The starting design is an antibody Fv, made of a heavy chain (HC) and a light chain (LC), modelled against an FCD domain-containing protein from Rhodobacterales.

Target sequence: MHDILSLLATLSRPRLLVRAARLGANDYRRHPHLRRLLGSHALPGHGASVMRLLEIEAEFDEQRRSRDAAYSVSDHVEVLSAVMGEARLLRAQLSAGRDAVT

Starting design: VH: EVQLVQSGAEVKKPGDSLKISCKGSGYTSTNYWIGWVRQKPGKGLEWMGIIDPEDSVTRYSPSSLGQVSISVDKSISTAYLQWSSLKASDTAMYYCARDEQYIVGAPDYEPKDYWGQGTLVTVSS VL: QSVLTQPPSVSAAPGQKVTISCSGSNSKFGGKWMSWYQQLPETAPKLLIYENNQRPSGIPDRFSGSKSGTSATLGITGLQTGDEADYYCGTDLDVDGGMVFGTGTKVTVL

The two are predicted to dock like this:
Amino acid sequence: MHDILSLLATLSRPRLLVRAARLGANDYRRHPHLRRLLGSHALPGHGASVMRLLEIEAEFDEQRRSRDAAYSVSDHVEVLSAVMGEARLLRAQLSAGRDAVT
Amino acid sequence: EVQLVQSGAEVKKPGDSLKISCKGSGYTSTNYWIGWVRQKPGKGLEWMGIIDPEDSVTRYSPSSLGQVSISVDKSISTAYLQWSSLKASDTAMYYCARDEQYIVGAPDYEPKDYWGQGTLVTVSS
Amino acid sequence: QSVLTQPPSVSAAPGQKVTISCSGSNSKFGGKWMSWYQQLPETAPKLLIYENNQRPSGIPDRFSGSKSGTSATLGITGLQTGDEADYYCGTDLDVDGGMVFGTGTKVTVL
Repeated sequence: MHDILSLLATLSRPRLLVRAARLGANDYRRHPHLRRLLGSHALPGHGASVMRLLEIEAEFDEQRRSRDAAYSVSDHVEVLSAVMGEARLLRAQLSAGRDAVT
Repeated sequence: EVQLVQSGAEVKKPGDSLKISCKGSGYTSTNYWIGWVRQKPGKGLEWMGIIDPEDSVTRYSPSSLGQVSISVDKSISTAYLQWSSLKASDTAMYYCARDEQYIVGAPDYEPKDYWGQGTLVTVSS
Repeated sequence: QSVLTQPPSVSAAPGQKVTISCSGSNSKFGGKWMSWYQQLPETAPKLLIYENNQRPSGIPDRFSGSKSGTSATLGITGLQTGDEADYYCGTDLDVDGGMVFGTGTKVTVL
């Protein structure tokens, strides 16, 4: 789980995508956004959600790099926003757990 | 230290071919795009195009499309700008610049601004 | 074709303030972040301002930026002779990289 945050710390994307996604992450809400992105299943924990979202994001990034006609900038931004939103929640969860133990 | 070192000044005639270079060092070159910017004498900066060195995918400005070729040799961290037939209107200073990508998991970004020293191309009639 | 228009020149005496406008021709510039570049004579451009109003480390606070809608402004207070240069606004073209540069403004220190 904590390896996923380390992965995000090394993942780079074009400046405009990251800035747009960061703004979208400020309005991110798990229920309407994550449920739609992952399907109608029960929502996984934050770490598992980031892993699944990164699989989806990687497909969008491949579409962008290959100039696939199916590529949607807005969909890519939405997934990246959810990745950032879930990562923020995961960090908060780990900090709360650390305080509870200590 | 990050550096972009460009090939030296060129004096050419109309119709000549030319390939100028931009060699990157001090960073992992496949993680950053390289853009080309033209500045004609007494004129402003004009973006020409960009290349992703990881997969060689390129994008050109409308004025550069079909007029010039951008390529990369990632084994030596070098981007190229190439003309098959120079015109007098190609006389300009040509800069390469690293296009800063952002880290998805990092909250703070201060872009690092790296430019080559420029290559002056003179095409005399 | 998207254009960022700047005044060709501005001038002021040392110690005074200058402002440089940058006006976008397309409403899509309203959703984009503006940068500013300084180009001293015979040198490559240097980033002064990013994300509308942020200064990189090493840029003095007498340089400031703002953006409203499709228009942006660079402000230089306490003008010094070393500020005599060409100044360009710029923004990202799209998510695949690339830049749109402004037409450029020459700052002259009187």

Numbering is sequential along each chain, and residues without an HC or LC prefix belong to the target. All structures and outcomes described here are computed, and none has been measured.

CDR-H3 lies along the target's L11–P14 loop and the neighbouring helices. HC Y102, V104 and G105 form backbone hydrogen bonds with R13, L11 and L8, respectively, while LC W33 and V95 cover a hydrophobic patch around L16. Salt bridges join HC D99 and LC D92 to R15, LC E51 to R19, LC D96 to R64, and HC D55 to R65.

## Round 1: HC P107->E and HC Y109->D

Both mutations fall in CDR-H3, where HC P107 grazes R22 and HC Y109 packs against it. Predicted affinity is higher, and both are carried forward. HC E107 forms salt bridges with R88 and R91, and HC D109 with R22, although the bridge between HC D99 and R15 is lost. The added negative charge probably suits this arginine-rich surface, but neither mutation can be credited alone.

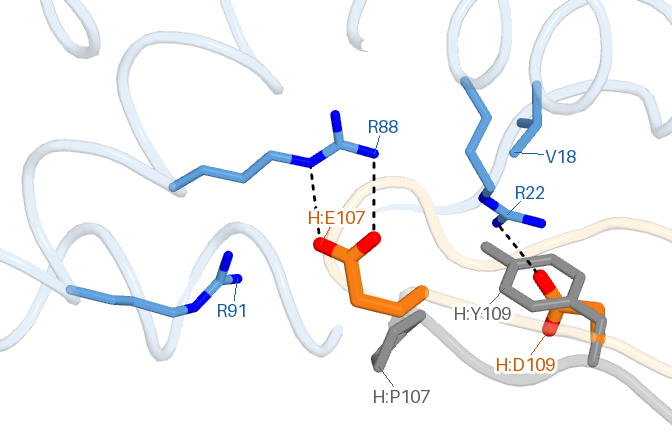
HC P107->E and HC Y109->D near R22, R88 and R91, with old side chains gray, new ones orange and target residues blue. Dashes in these pictures mark polar contacts in a single prediction; the discussion ignores those that don't recur across predictions.

## Round 2: HC W33->Y

In CDR-H1, HC W33 rests against P14 and R64. The tyrosine variant comes out ahead in the prediction and becomes the best design so far. HC Y33 hydrogen-bonds to R64, and HC E100 gains a backbone hydrogen bond with R15, though these contacts need not be the cause.

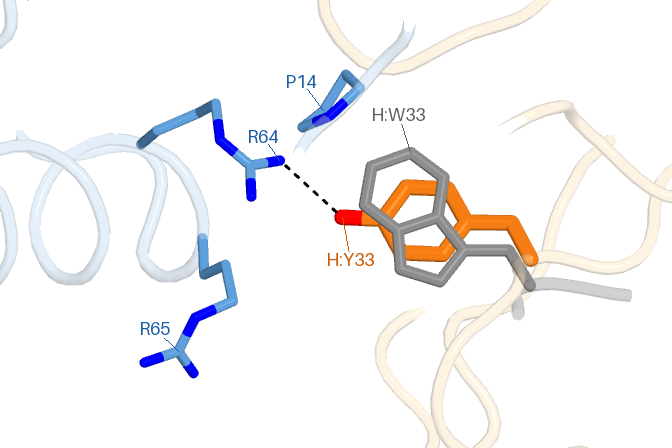
HC W33->Y with P14, R64 and R65.

## Round 3: HC Y33->I

Isoleucine replaces the tyrosine that bonds to R64. The change is predicted to be neutral, and tyrosine stays. HC I33 has no stable target contact, and both new hydrogen bonds disappear, suggesting that neither is essential.

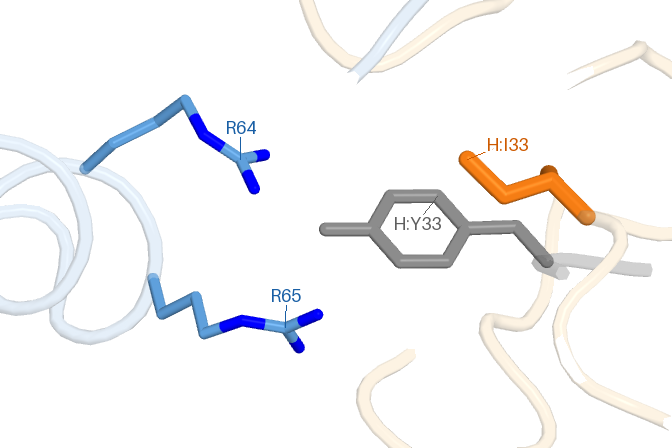
HC Y33->I with R64 and R65.

## Round 4: HC E100->I

HC E100, in CDR-H3, packs against R15 and shares a backbone hydrogen bond with it. Predicted affinity is much lower with isoleucine, which is discarded. The packing survives, but the bond does not. Since round 3 shed that bond harmlessly, removing negative charge beside R15 is the likelier cause.

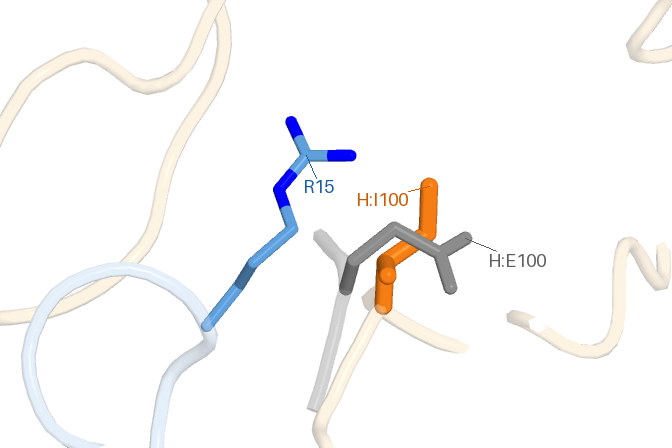
HC E100->I beside R15.

## Round 5: HC D52->T

HC D52, in CDR-H2, only brushes R65. Threonine is predicted to be beneficial and is carried forward. It makes no lasting target contact, so the gain may be indirect. HC N31 and Q101 now hydrogen-bond to S12 and HC D99 regains its bridge to R15, while HC Y33 and E100 lose their hydrogen bonds to the target.

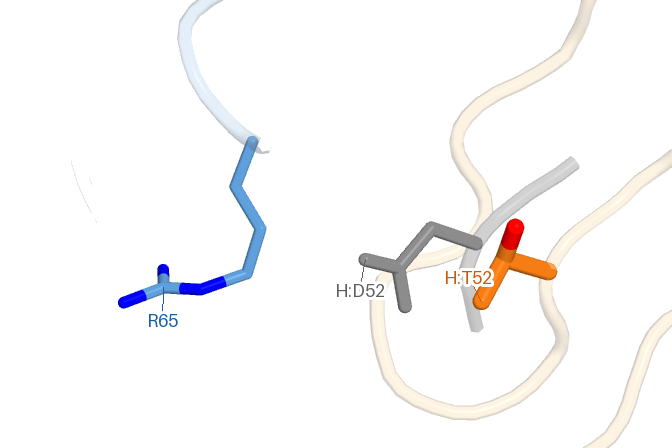
HC D52->T near R65.

## Round 6: HC D113->E

This mutation lengthens an acidic CDR-H3 side chain that has no persistent target contact. Predicted affinity is about the same, so aspartate remains. Glutamate also stays clear of the target, which probably explains the tolerance.

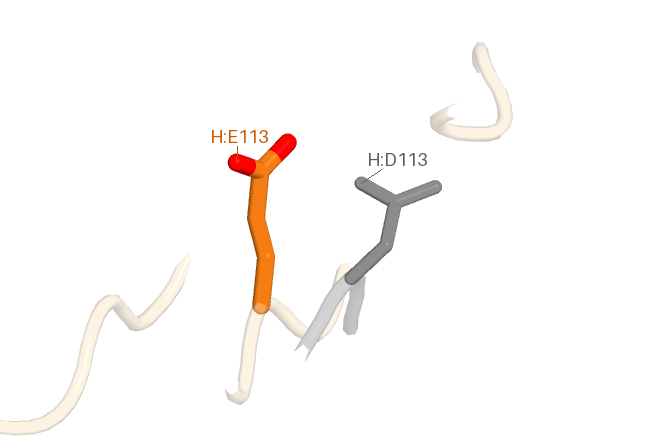
HC D113->E, with no target residue close enough to be drawn.

## Round 7: HC Y33->E

By now HC Y33 makes only glancing contact with P14 and R64. Glutamate is expected neither to help nor to hurt, and is not kept. It forms no stable contact with R64, so an arginine in the vicinity apparently does not guarantee a salt bridge.

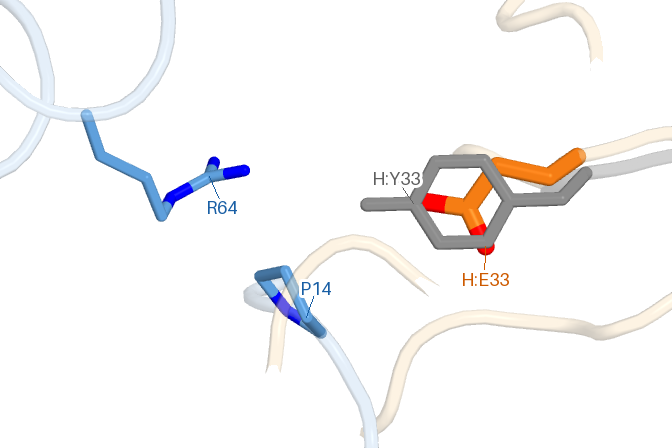
HC Y33->E with P14 and R64.

## Round 8: LC D96->Q

LC D96, in CDR-L3, packs against R64 and forms salt bridges with R64 and R67. The glutamine variant comes out level in the prediction and is set aside. LC Q96 keeps the packing and hydrogen-bonds to the R64 backbone, which may compensate for the lost charge.

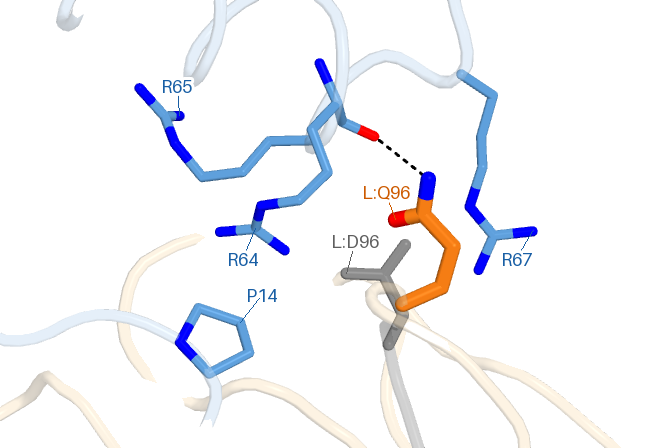
LC D96->Q with R64, R65 and R67.

## Round 9: HC Q101->E and HC D113->E

In CDR-H3, HC Q101 hydrogen-bonds to S12 and lies against R13 and P14, whereas HC D113 is off the interface. Together the mutations are predicted to be neutral, and neither is retained. HC E101 preserves those contacts and HC E113 makes none, suggesting that an amide and a carboxylate serve S12 similarly.

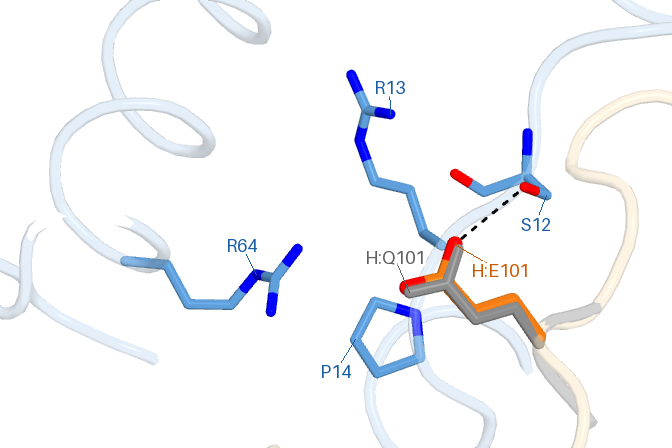
HC Q101->E with S12, R13 and P14.

## Round 10: LC D96->N

Asparagine keeps the shape of the aspartate that bridges R64 and R67 but removes its charge. Predicted affinity is essentially unchanged, and aspartate stays. LC N96 hydrogen-bonds to R64, so, as with glutamine, a neutral polar contact seems sufficient.

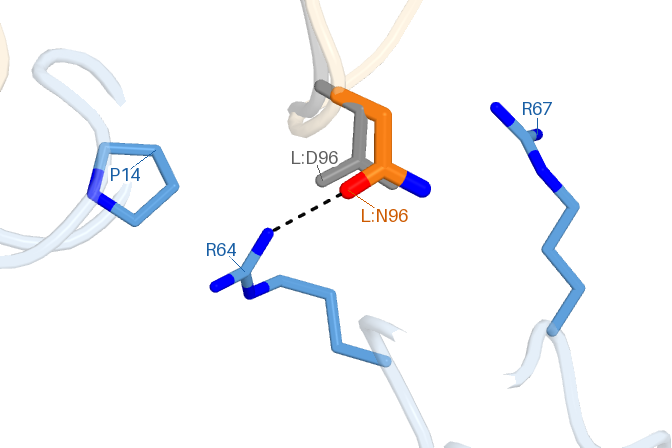
LC D96->N with R64 and R67.

## Round 11: HC Y102->R

HC Y102, in CDR-H3, pairs its backbone with R13 and packs against R15, V18 and R19. The arginine variant is a far poorer predicted binder and is dropped. The Fv shifts on the target, leaving HC R102 with just a backbone hydrogen bond to R22 and breaking both hydrogen bonds to S12. Losing the ring and placing positive charge between two arginines probably both contribute.

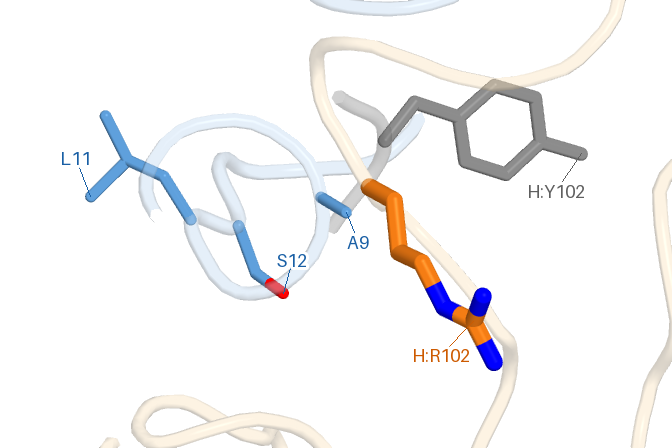
HC Y102->R with A9, L11 and S12, the old binder laid onto the new pose.

## Round 12: HC Y33->W

The original tryptophan replaces a tyrosine that skims P14 and R64. The prediction puts the two about level, and tyrosine is retained. HC W33 packs against P14 again. The advantage of tyrosine in round 2 may therefore depend on context, as HC D52->T has since been added.

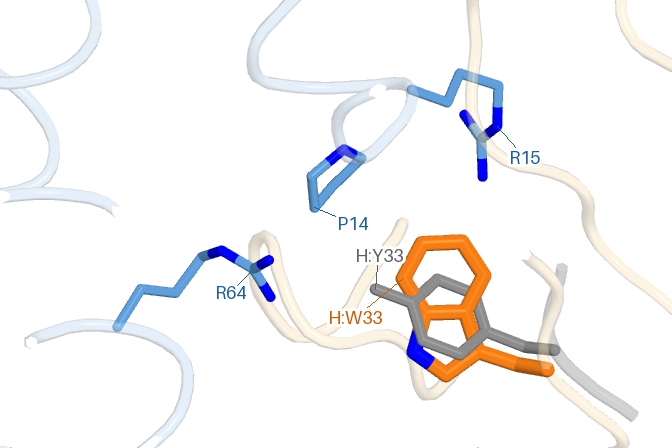
HC Y33->W with P14, R15 and R64.

## Round 13: LC D96->G

Glycine removes the side chain that engages R64 and R67. This is expected to hurt and is not adopted. Unlike glutamine and asparagine, LC G96 holds no stable target contact. The missing polar interaction with R64 is a plausible cause, as is a more flexible loop.

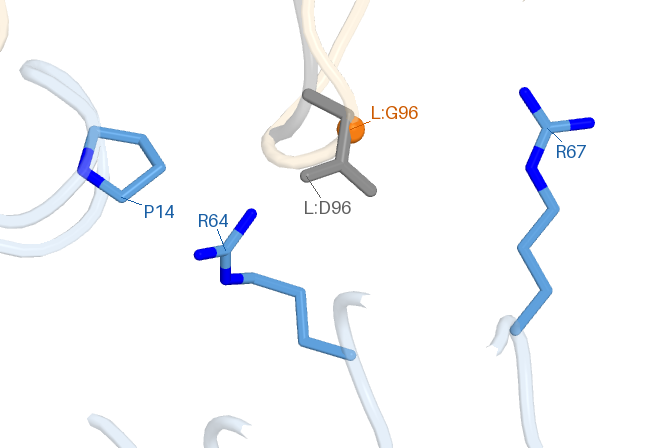
LC D96->G with R64 and R67.

## Round 14: HC D99->Y

HC D99, in CDR-H3, forms a salt bridge with R15. Tyrosine leaves predicted affinity roughly where it was and is not kept. It only grazes R15, and LC D92 loses its bridge to that arginine too. New hydrogen bonds, including one from the HC E100 backbone to R15, may offset the losses.

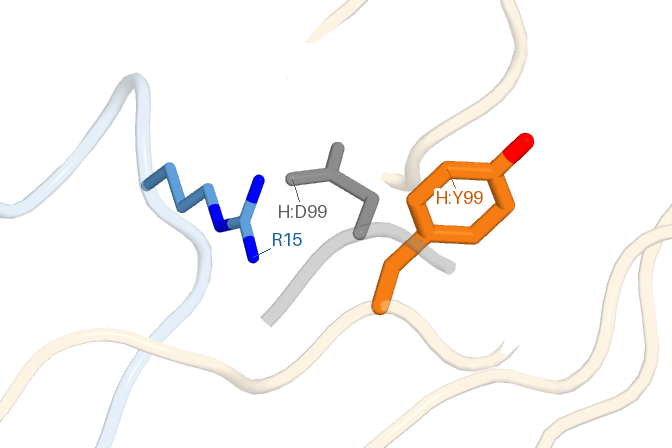
HC D99->Y beside R15.

## Round 15: LC V95->L and LC D96->Y

In CDR-L3, LC V95 packs against L16, L17, R64 and V73, while LC D96 bridges R64 and R67. The pair is predicted to be strongly deleterious and is discarded. LC L95 keeps the hydrophobic contacts and LC Y96 lies against R67, but neither holds R64. That loss or the added bulk could be responsible, and the two mutations cannot be separated.

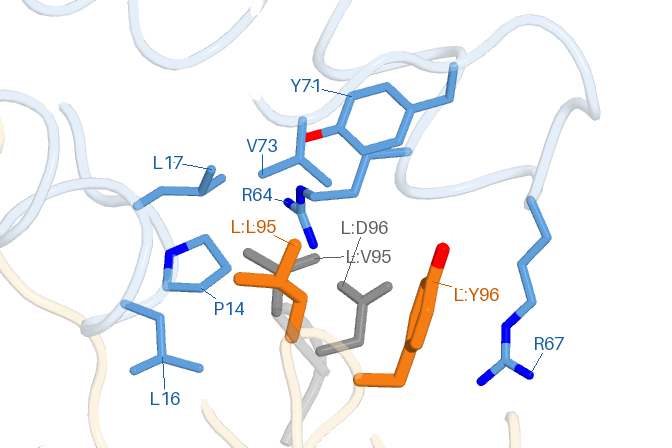
LC V95->L and LC D96->Y with L16, L17, R64, R67 and V73.

## Round 16: HC Y33->M and LC D92->H

HC Y33 lightly touches P14 and R64, and LC D92, in CDR-L3, bridges R15 and packs against L16. The variant comes out far behind in the prediction, and neither mutation is kept. HC M33 brushes P14, while LC H92 retains L16 but loses the bridge. The tolerance of HC position 33 casts suspicion on the histidine, though it is never tried alone. Round 14 lost the same bridge harmlessly, so a poor fit or the removal of charge may matter more.

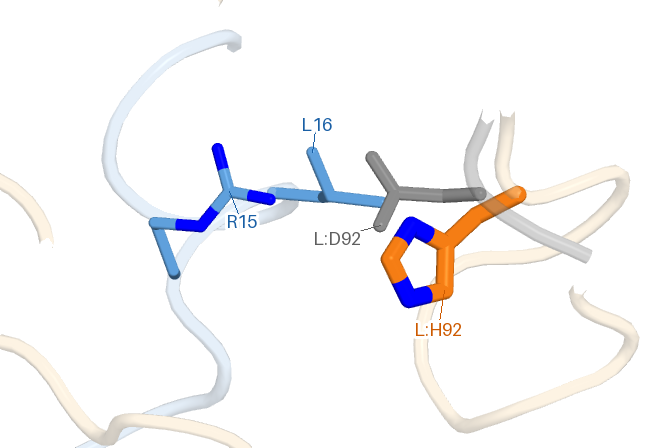
LC D92->H with R15 and L16.

## The final design

The best design overall comes from round 5 and carries HC W33->Y, D52->T, P107->E and Y109->D. Its predicted affinity is much higher than that of the starting design, and its interface is modelled with confidence. HC D109 now bridges both R19 and R22, whereas the HC E107 bridges from round 1 do not persist.

Final design: VH: EVQLVQSGAEVKKPGDSLKISCKGSGYTSTNYYIGWVRQKPGKGLEWMGIITPEDSVTRYSPSSLGQVSISVDKSISTAYLQWSSLKASDTAMYYCARDEQYIVGAEDDEPKDYWGQGTLVTVSS VL: QSVLTQPPSVSAAPGQKVTISCSGSNSKFGGKWMSWYQQLPETAPKLLIYENNQRPSGIPDRFSGSKSGTSATLGITGLQTGDEADYYCGTDLDVDGGMVFGTGTKVTVL

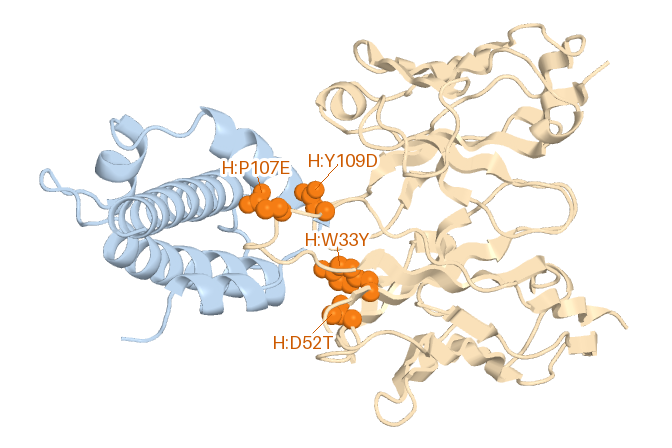
The final complex, with the target pale blue, the binder pale orange and side chains that differ from the start as orange spheres.

## What the target wants from a binder

The predictions favor a CDR-H3 that pairs its backbone with L8, L11 and R13 and keeps the aromatic HC Y102 against R15, V18 and R19. Hydrophobic contacts come from HC V104 at L80 and M84, and from LC W33 and V95 around L16, although these positions are never varied alone.

Around this core, the modelled interface suits acidic residues facing arginines: HC E100 and, less certainly, LC D92 near R15, with HC D109 and LC E51 at R19. LC position 96 appears to need a polar side chain that can hydrogen-bond to R64, charged or not. HC positions 33, 99, 101 and 113 tolerate the replacements tried in the neutral rounds, and HC position 52 fares better with threonine than aspartate.

The predictions argue against arginine at HC 102, isoleucine at HC 100 and glycine at LC 96. They also disfavor enlarging LC 95 and 96 together, and combining histidine at LC 92 with methionine at HC 33.